Q: What surface does this nanobody cover on its target, the UPF0346 protein LAR_0745 from Limosilactobacillus reuteri subsp. reuteri?

Target: MRMSFYQFLMTQRNPNSADEVQQFANNAFFDTTFPKHSEDFDEISHYLEENADYLPSMTIFDEAWQRYIDAMN

Starting nanobody: QVQLQESGGGLVQPGSSLRLSCAASGFFLRFYILHWVRQAPGKGPEWVSSIDGNSGTTNYATSVKGRFSISRDNPSKTLYLQMNSLRPEDSAVYYCAAIRSGGLFGSGRSRTYRGQGTQVTVSS

Folding the sequences together gives this model.
Amino acid sequence: MRMSFYQFLMTQRNPNSADEVQQFANNAFFDTTFPKHSEDFDEISHYLEENADYLPSMTIFDEAWQRYIDAMN
Amino acid sequence: QVQLQESGGGLVQPGSSLRLSCAASGFFLRFYILHWVRQAPGKGPEWVSSIDGNSGTTNYATSVKGRFSISRDNPSKTLYLQMNSLRPEDSAVYYCAAIRSGGLFGSGRSRTYRGQGTQVTVSS
């Protein structure tokens, strides 16, 4: 069974972490409009570019995506 | 809806200043590299300046360096170009453009938005 990006991201939550991807996960938990079933990079990137005021930069998302891809292999 | 709209162009004399504005909607500026590009009649487009929406790092074409200053205001989603010491060769339609910064997985899939342009005419 394939894990969505949001499902993967929620496994990264750690409220005591300085890691930028884990902080992204912490904030995304409260984002009720996140596309939680998506496995599509472009769909999620578009969403974040337009909606994710909590995200400092897209490089953090790009790194989170790399971790997701690595975890799925 | 994602939109870019330029304003502030006009007809001015050589040596004058103009300030162009570009209003963005539908995205956060910090996720983009923001550009001014100009196109004079009968010529191809010419890159003028850029600013990283996140870091604020600026770059300028040699032809405008020292005379033009790019800036942005992320809360108001506005990009600016301050043009000083204008010359007749600066006459062109000026466009703002936004290109997603980064792209670990985006080989040539850079999302680009461009406005309709604003005319700047510098004549004696």
């Amino acid at each position: 069974m394939r894990m969505s990006f949001y499902q993967f991201l929620m496994t990264q939550r750690n409220p005591n972490s300085a890691d930028e991807v884990q902080q992204f996960a912490n904030n995304a938990f409260f984002d009720t409009t996140f596309p939680k079933h998506s496995e599509d990079f472009d769909e999620i990137s578009h969403y974040l570019e337009e909606n994710a005021d909590y995200l400092p930069s897209m490089t953090i998302f790009d790194e989170a995506w790399q971790r997701y891809i690595d975890a799925m292999n | 809806q994602v939109q870019l709209q330029e304003s502030g162009g006009g007809l001015v004399q050589p040596g004058s200043s103009l300030r162009l504005s570009c209003a963005a909607s539908g995205f956060f500026l910090r996720f983009y590299i923001l550009h001014w590009v100009r196109q004079a009649p009968g010529k191809g487009p010419e890159w003028v300046s850029s600013i990283d929406g996140n870091s604020g790092t600026t770059n300028y074409a040699t032809s405008v360096k020292g005379r033009f200053s790019i800036s942005r205001d992320n809360p108001s989603k506005t990009l600016y170009l301050q043009m000083n010491s204008l010359r007749p060769e600066d006459s062109a339609v000026y466009y703002c453009a936004a290109i997603r910064s980064g792209g670990l997985f985006g080989s040539g899939r850079s999302r680009t938005y461009r406005g309709q342009g604003t005319q700047v005419t510098v004549s004696s």

A: It covers helices and an intervening loop, where acidic side chains surround hydrophobic patches. All structures and effects here are computed, with none measured by experiment. Numbering runs sequentially along each chain, not by an antibody scheme.

Q: Does the nanobody's Y32F mutant bind more tightly than the starting design?

A: Yes, it is predicted to, and it becomes the running best. This CDR1 residue trades a hydrogen bond to target E49 for packing against it, suggesting that the ring serves well without its hydroxyl.

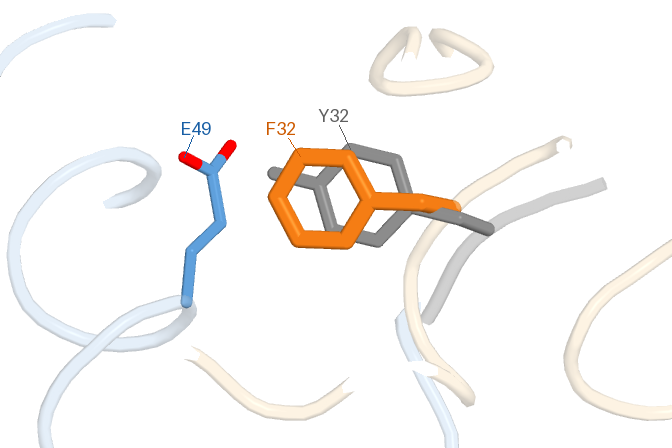
Y32F beside target E49, with the old side chain gray, the new one orange and target residues blue. The close-ups each come from a single predicted structure, whose polar contacts are dashed; the description keeps to bonds found in a majority of the models.

Q: After F105G and T112S, how well does it bind?

A: Probably about as well as before, so the running best stays. In CDR3, F105 lies against target F41, D62, W65 and Q66, whereas glycine only grazes F41 and W65. Position 112 makes no lasting contact either way. A new salt bridge from binder R109 to target D42 may compensate.

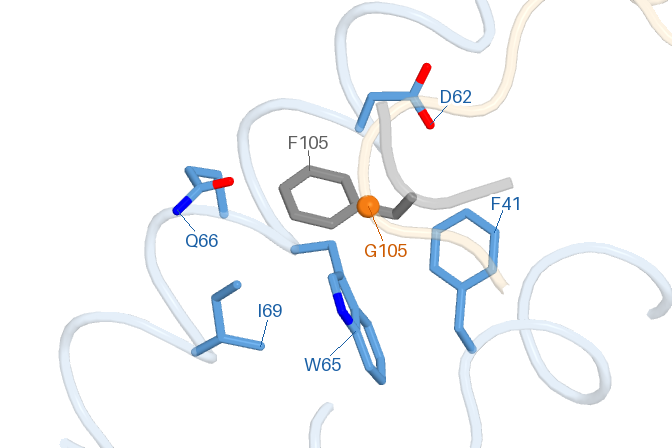
F105G near target F41, D62, W65, Q66 and I69.

Q: Should F105G with G108S go into affinity maturation?

A: They are optional: predicted binding seems unaffected, and neither is kept. Position 105 loses its contacts, but binder S108, unlike the old glycine, meets target F41 and hydrogen-bonds to D42, perhaps offsetting the loss.

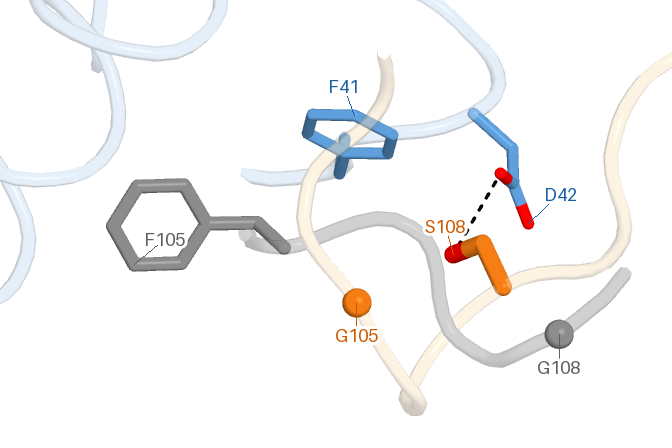
F105G and G108S near target F41 and D42, with the old binder laid onto the new pose.

Q: Is R100F with G103H bad news for binding?

A: Yes, very bad news in the prediction, and both are dropped. R100 in CDR3 hydrogen-bonds to target S45, rests against E49 and M58, and forms a salt bridge with E49; binder G103 has no stable contact. The mutant cannot be placed reliably. Losing arginine at an acidic site is a plausible cause, though the histidine may contribute.

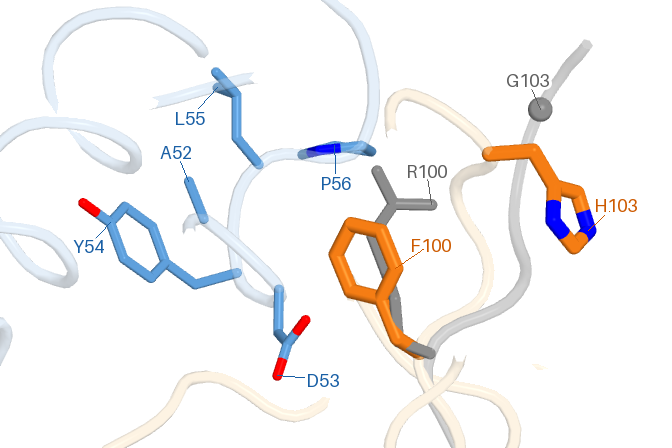
R100F and G103H near target A52 through P56, with the old binder superimposed on the new pose.

Q: Does R30Y with F31W favor binding or disfavor it?

A: It strongly disfavors modelled binding and is discarded. In CDR1, R30 hydrogen-bonds to the backbone of target D53, L55 and P56 and pairs with D53's charge. Binder F31 sits against target E49, L55, S57 and M58. The new rings may fit poorly, but the mutant's placement is uncertain, and this pair cannot separate their effects.

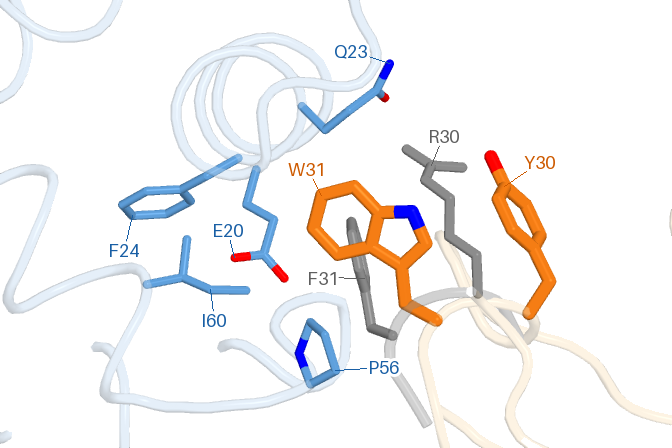
R30Y and F31W near target E20, Q23, F24, P56 and I60, with the old binder laid onto the new pose.

Q: Does the G106M, R111H mutant bind more tightly than the running best?

A: Yes, tighter binding is predicted, and both CDR3 substitutions carry forward. Methionine packs against target F41, which glycine only brushes. Histidine replaces arginine's salt bridge to target E49 with a hydrogen bond, and extends the packing from H46 and E49 to D42 and S45. Binder R100 also gains a salt bridge to target D62. Either substitution could be responsible.

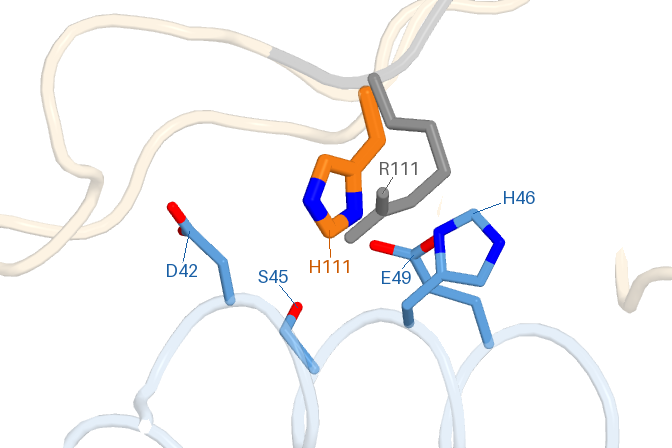
R111H beside target D42, S45, H46 and E49.

Q: How well does it bind after F27R?

A: Probably less well, so F27 stays. This CDR1 ring skims target E49 and E50, while arginine hydrogen-bonds to N51 and the E50 backbone. However, binder F28 and R30 lose hydrogen bonds to the target backbone, which may outweigh those gains.

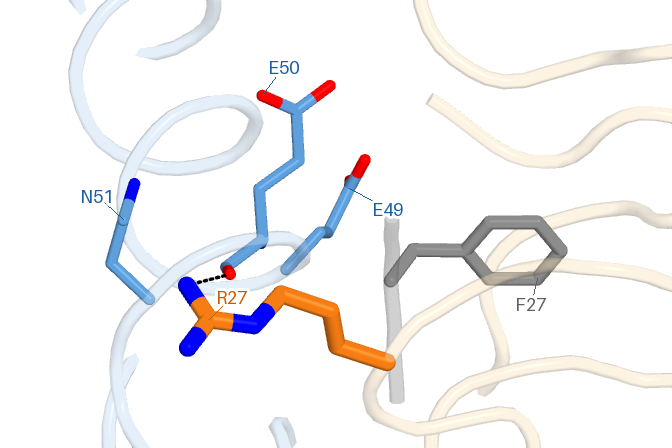
F27R beside target E49, E50 and N51.

Q: Should F31Y go into affinity maturation?

A: No; it seems to undermine predicted binding severely. Tyrosine retains phenylalanine's packing partners and adds hydrogen bonds to the backbone of target A52 and L55. Yet binder R30 loses its bond to target A52, R100 its salt bridge to target E49, and M106 its packing on target F41. Accommodating the hydroxyl may disturb the wider interface.

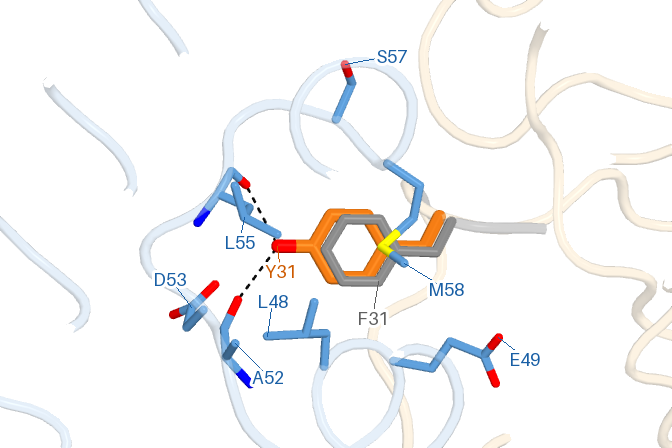
F31Y among target L48, E49, A52, D53, L55, S57 and M58.

Q: Are H111S and Y113T bad news?

A: Yes, computed binding is far weaker, and neither is kept. H111's contacts with target D42, S45, H46 and E49 vanish, as does Y113's light touch on H46, E49 and E50. Shortening both CDR3 side chains may leave too little against this helix.

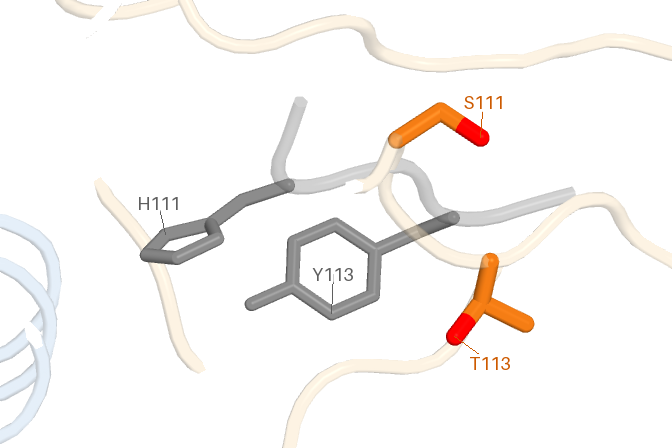
H111S and Y113T, with the old binder laid onto the new pose and no target residue close enough to draw.

Q: Does F27N with F105I favor binding or disfavor it?

A: It is predicted to disfavor it heavily, so the running best stands. Binder F27 has only glancing contacts, while F105 lies against target F41, W65, Q66 and I69. No dependable pose emerges for the mutant. Since earlier mutants tolerate glycine at 105, losing that ring is an incomplete explanation.

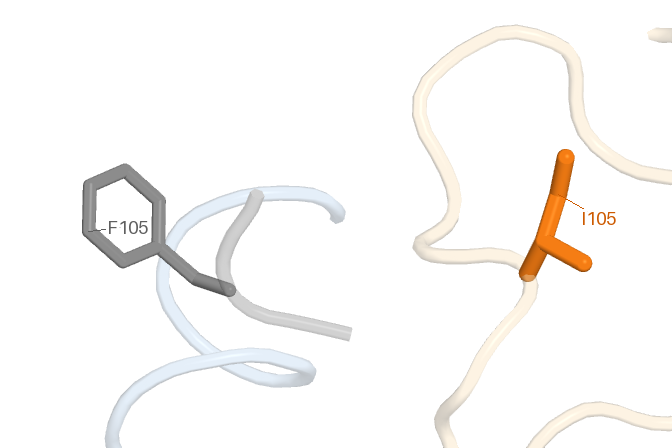
F105I, with the old binder superimposed on the new pose and no target residue within drawing range.

Q: Does the F28Y, H111K mutant bind more tightly?

A: No, predicted binding is essentially unchanged, and it is not adopted. Tyrosine preserves F28's backbone hydrogen bond to target E49 and its packing along E50 through D53. Lysine loses histidine's contacts, but new hydrogen bonds from binder S107 and S110 to target D42 may make up for that.

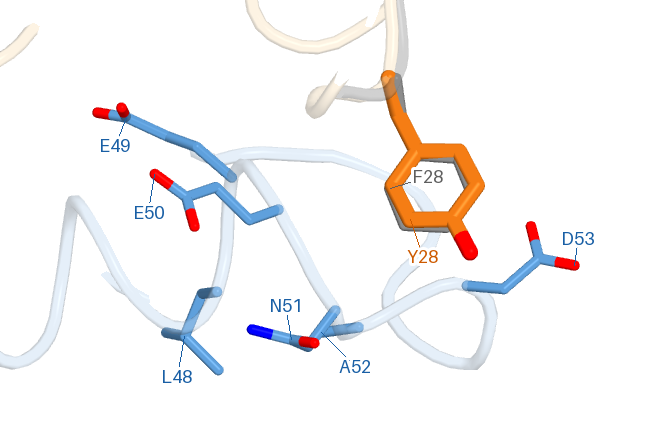
F28Y along target L48 through D53.

Q: How well does it bind after R30Y alone?

A: Probably far less well, so arginine stays. R30 bonds to the backbone of target A52, D53, L55 and P56 and forms a salt bridge with D53; the mutant has no trustworthy placement. This loop appears to need arginine's charge and multiple hydrogen-bond donors, which tyrosine cannot supply.

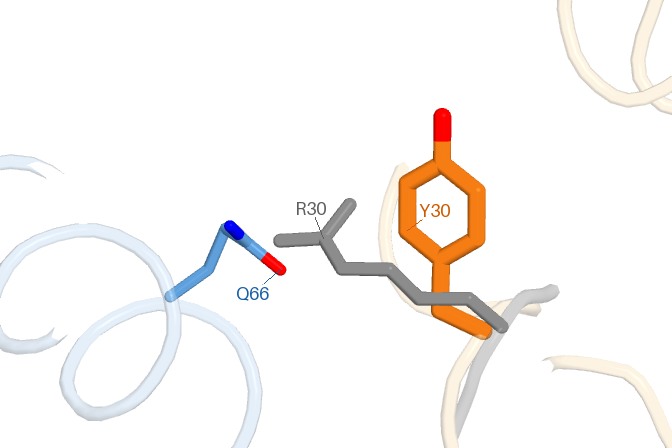
R30Y near target Q66, with the old binder laid onto the new pose.

Q: Should N54S and R109K go into affinity maturation?

A: No; they seem to weaken modelled binding. In CDR2, either residue at 54 only grazes target P56 and S57. In CDR3, K109 gains a salt bridge to target D42 where arginine has no lasting contact, while binder S107 loses its hydrogen bond there. These contacts do not clearly explain the decline.

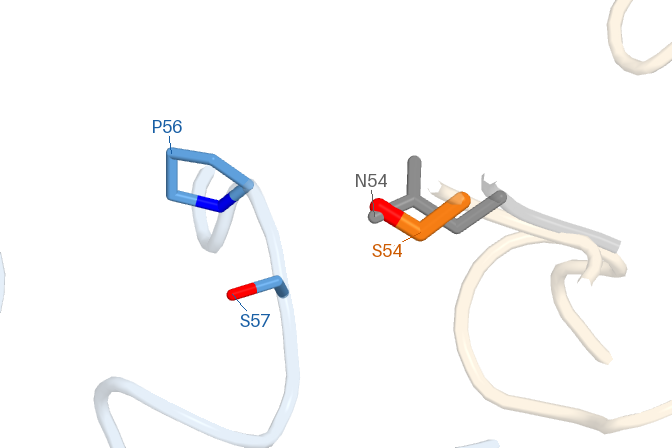
N54S near target P56 and S57.

Q: Is F28K with H111R bad news?

A: Yes, predicted binding weakens, and the pair is dropped. Arginine forms salt bridges to target D42 and E49, which histidine lacks. Lysine gives up F28's packing on target A52 and pairs with D53, while binder R30 loses its salt bridge and hydrogen bond to D53. Lysine may be competing with R30.

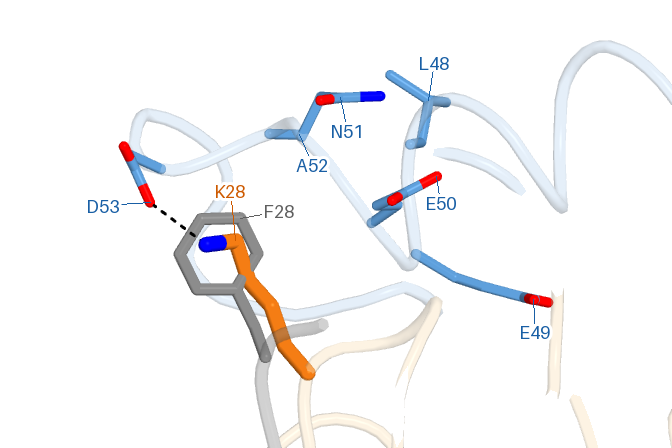
F28K along target L48 through D53.

Q: Does H111R with T112S favor binding or disfavor it?

A: It favors predicted binding and becomes the running best. Arginine exchanges histidine's broader packing for salt bridges to target D42 and E49, still resting on H46. Binder position 112 again makes no lasting contact. Charge pairing is a plausible reason, although serine's contribution is not isolated.

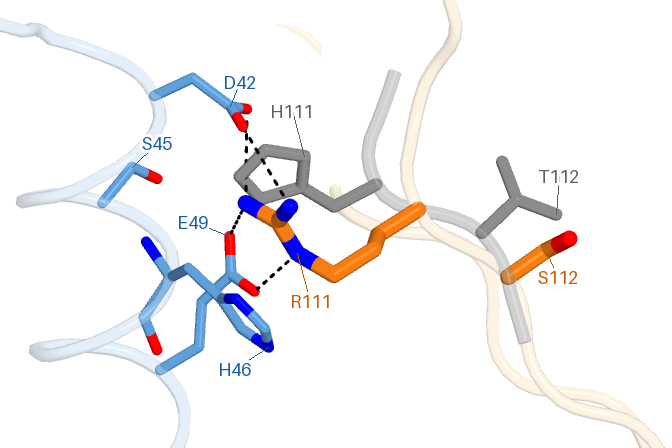
H111R and T112S near target D42, S45, H46 and E49.

Q: Which design is best overall?

A: The one carrying Y32F, G106M and T112S, with the original arginine restored at 111. It is predicted to bind far better than the start, with a confidently modelled interface.

Final nanobody: QVQLQESGGGLVQPGSSLRLSCAASGFFLRFFILHWVRQAPGKGPEWVSSIDGNSGTTNYATSVKGRFSISRDNPSKTLYLQMNSLRPEDSAVYYCAAIRSGGLFMSGRSRSYRGQGTQVTVSS

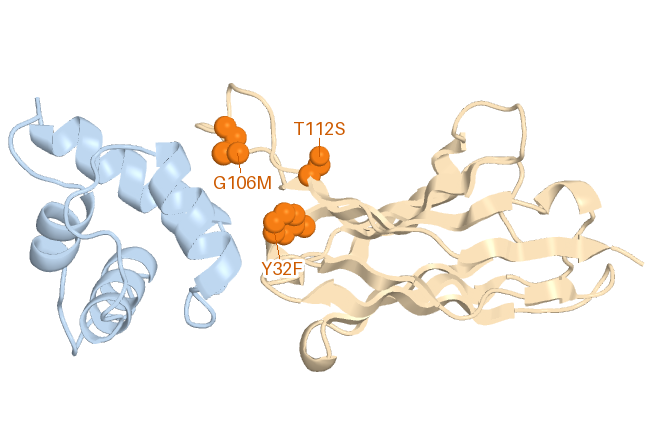
The final complex, with the target pale blue, the binder pale orange and side chains that differ from the start as orange spheres.

Q: What does this target want from a binder?

A: The predictions favor well-placed binder arginines: R30 at the target loop around D53, R100 at target S45 and E49, and R111 between target D42 and E49. They favor plain phenylalanine at binder positions 31 and 32, and an aromatic ring at 28. Hydrophobic F105 and M106 cover the patch around target F41, although glycine at 105 is tolerated in some combinations.

They argue against aromatic replacements for R30 or R100, a hydroxyl or larger ring at 31, and shortening 111 and 113 together, though several of these lessons rest on paired substitutions. Extra positive charge at 27 or 28 also looks unfavorable despite the acidic surface, apparently because it costs R30 some of its bonds.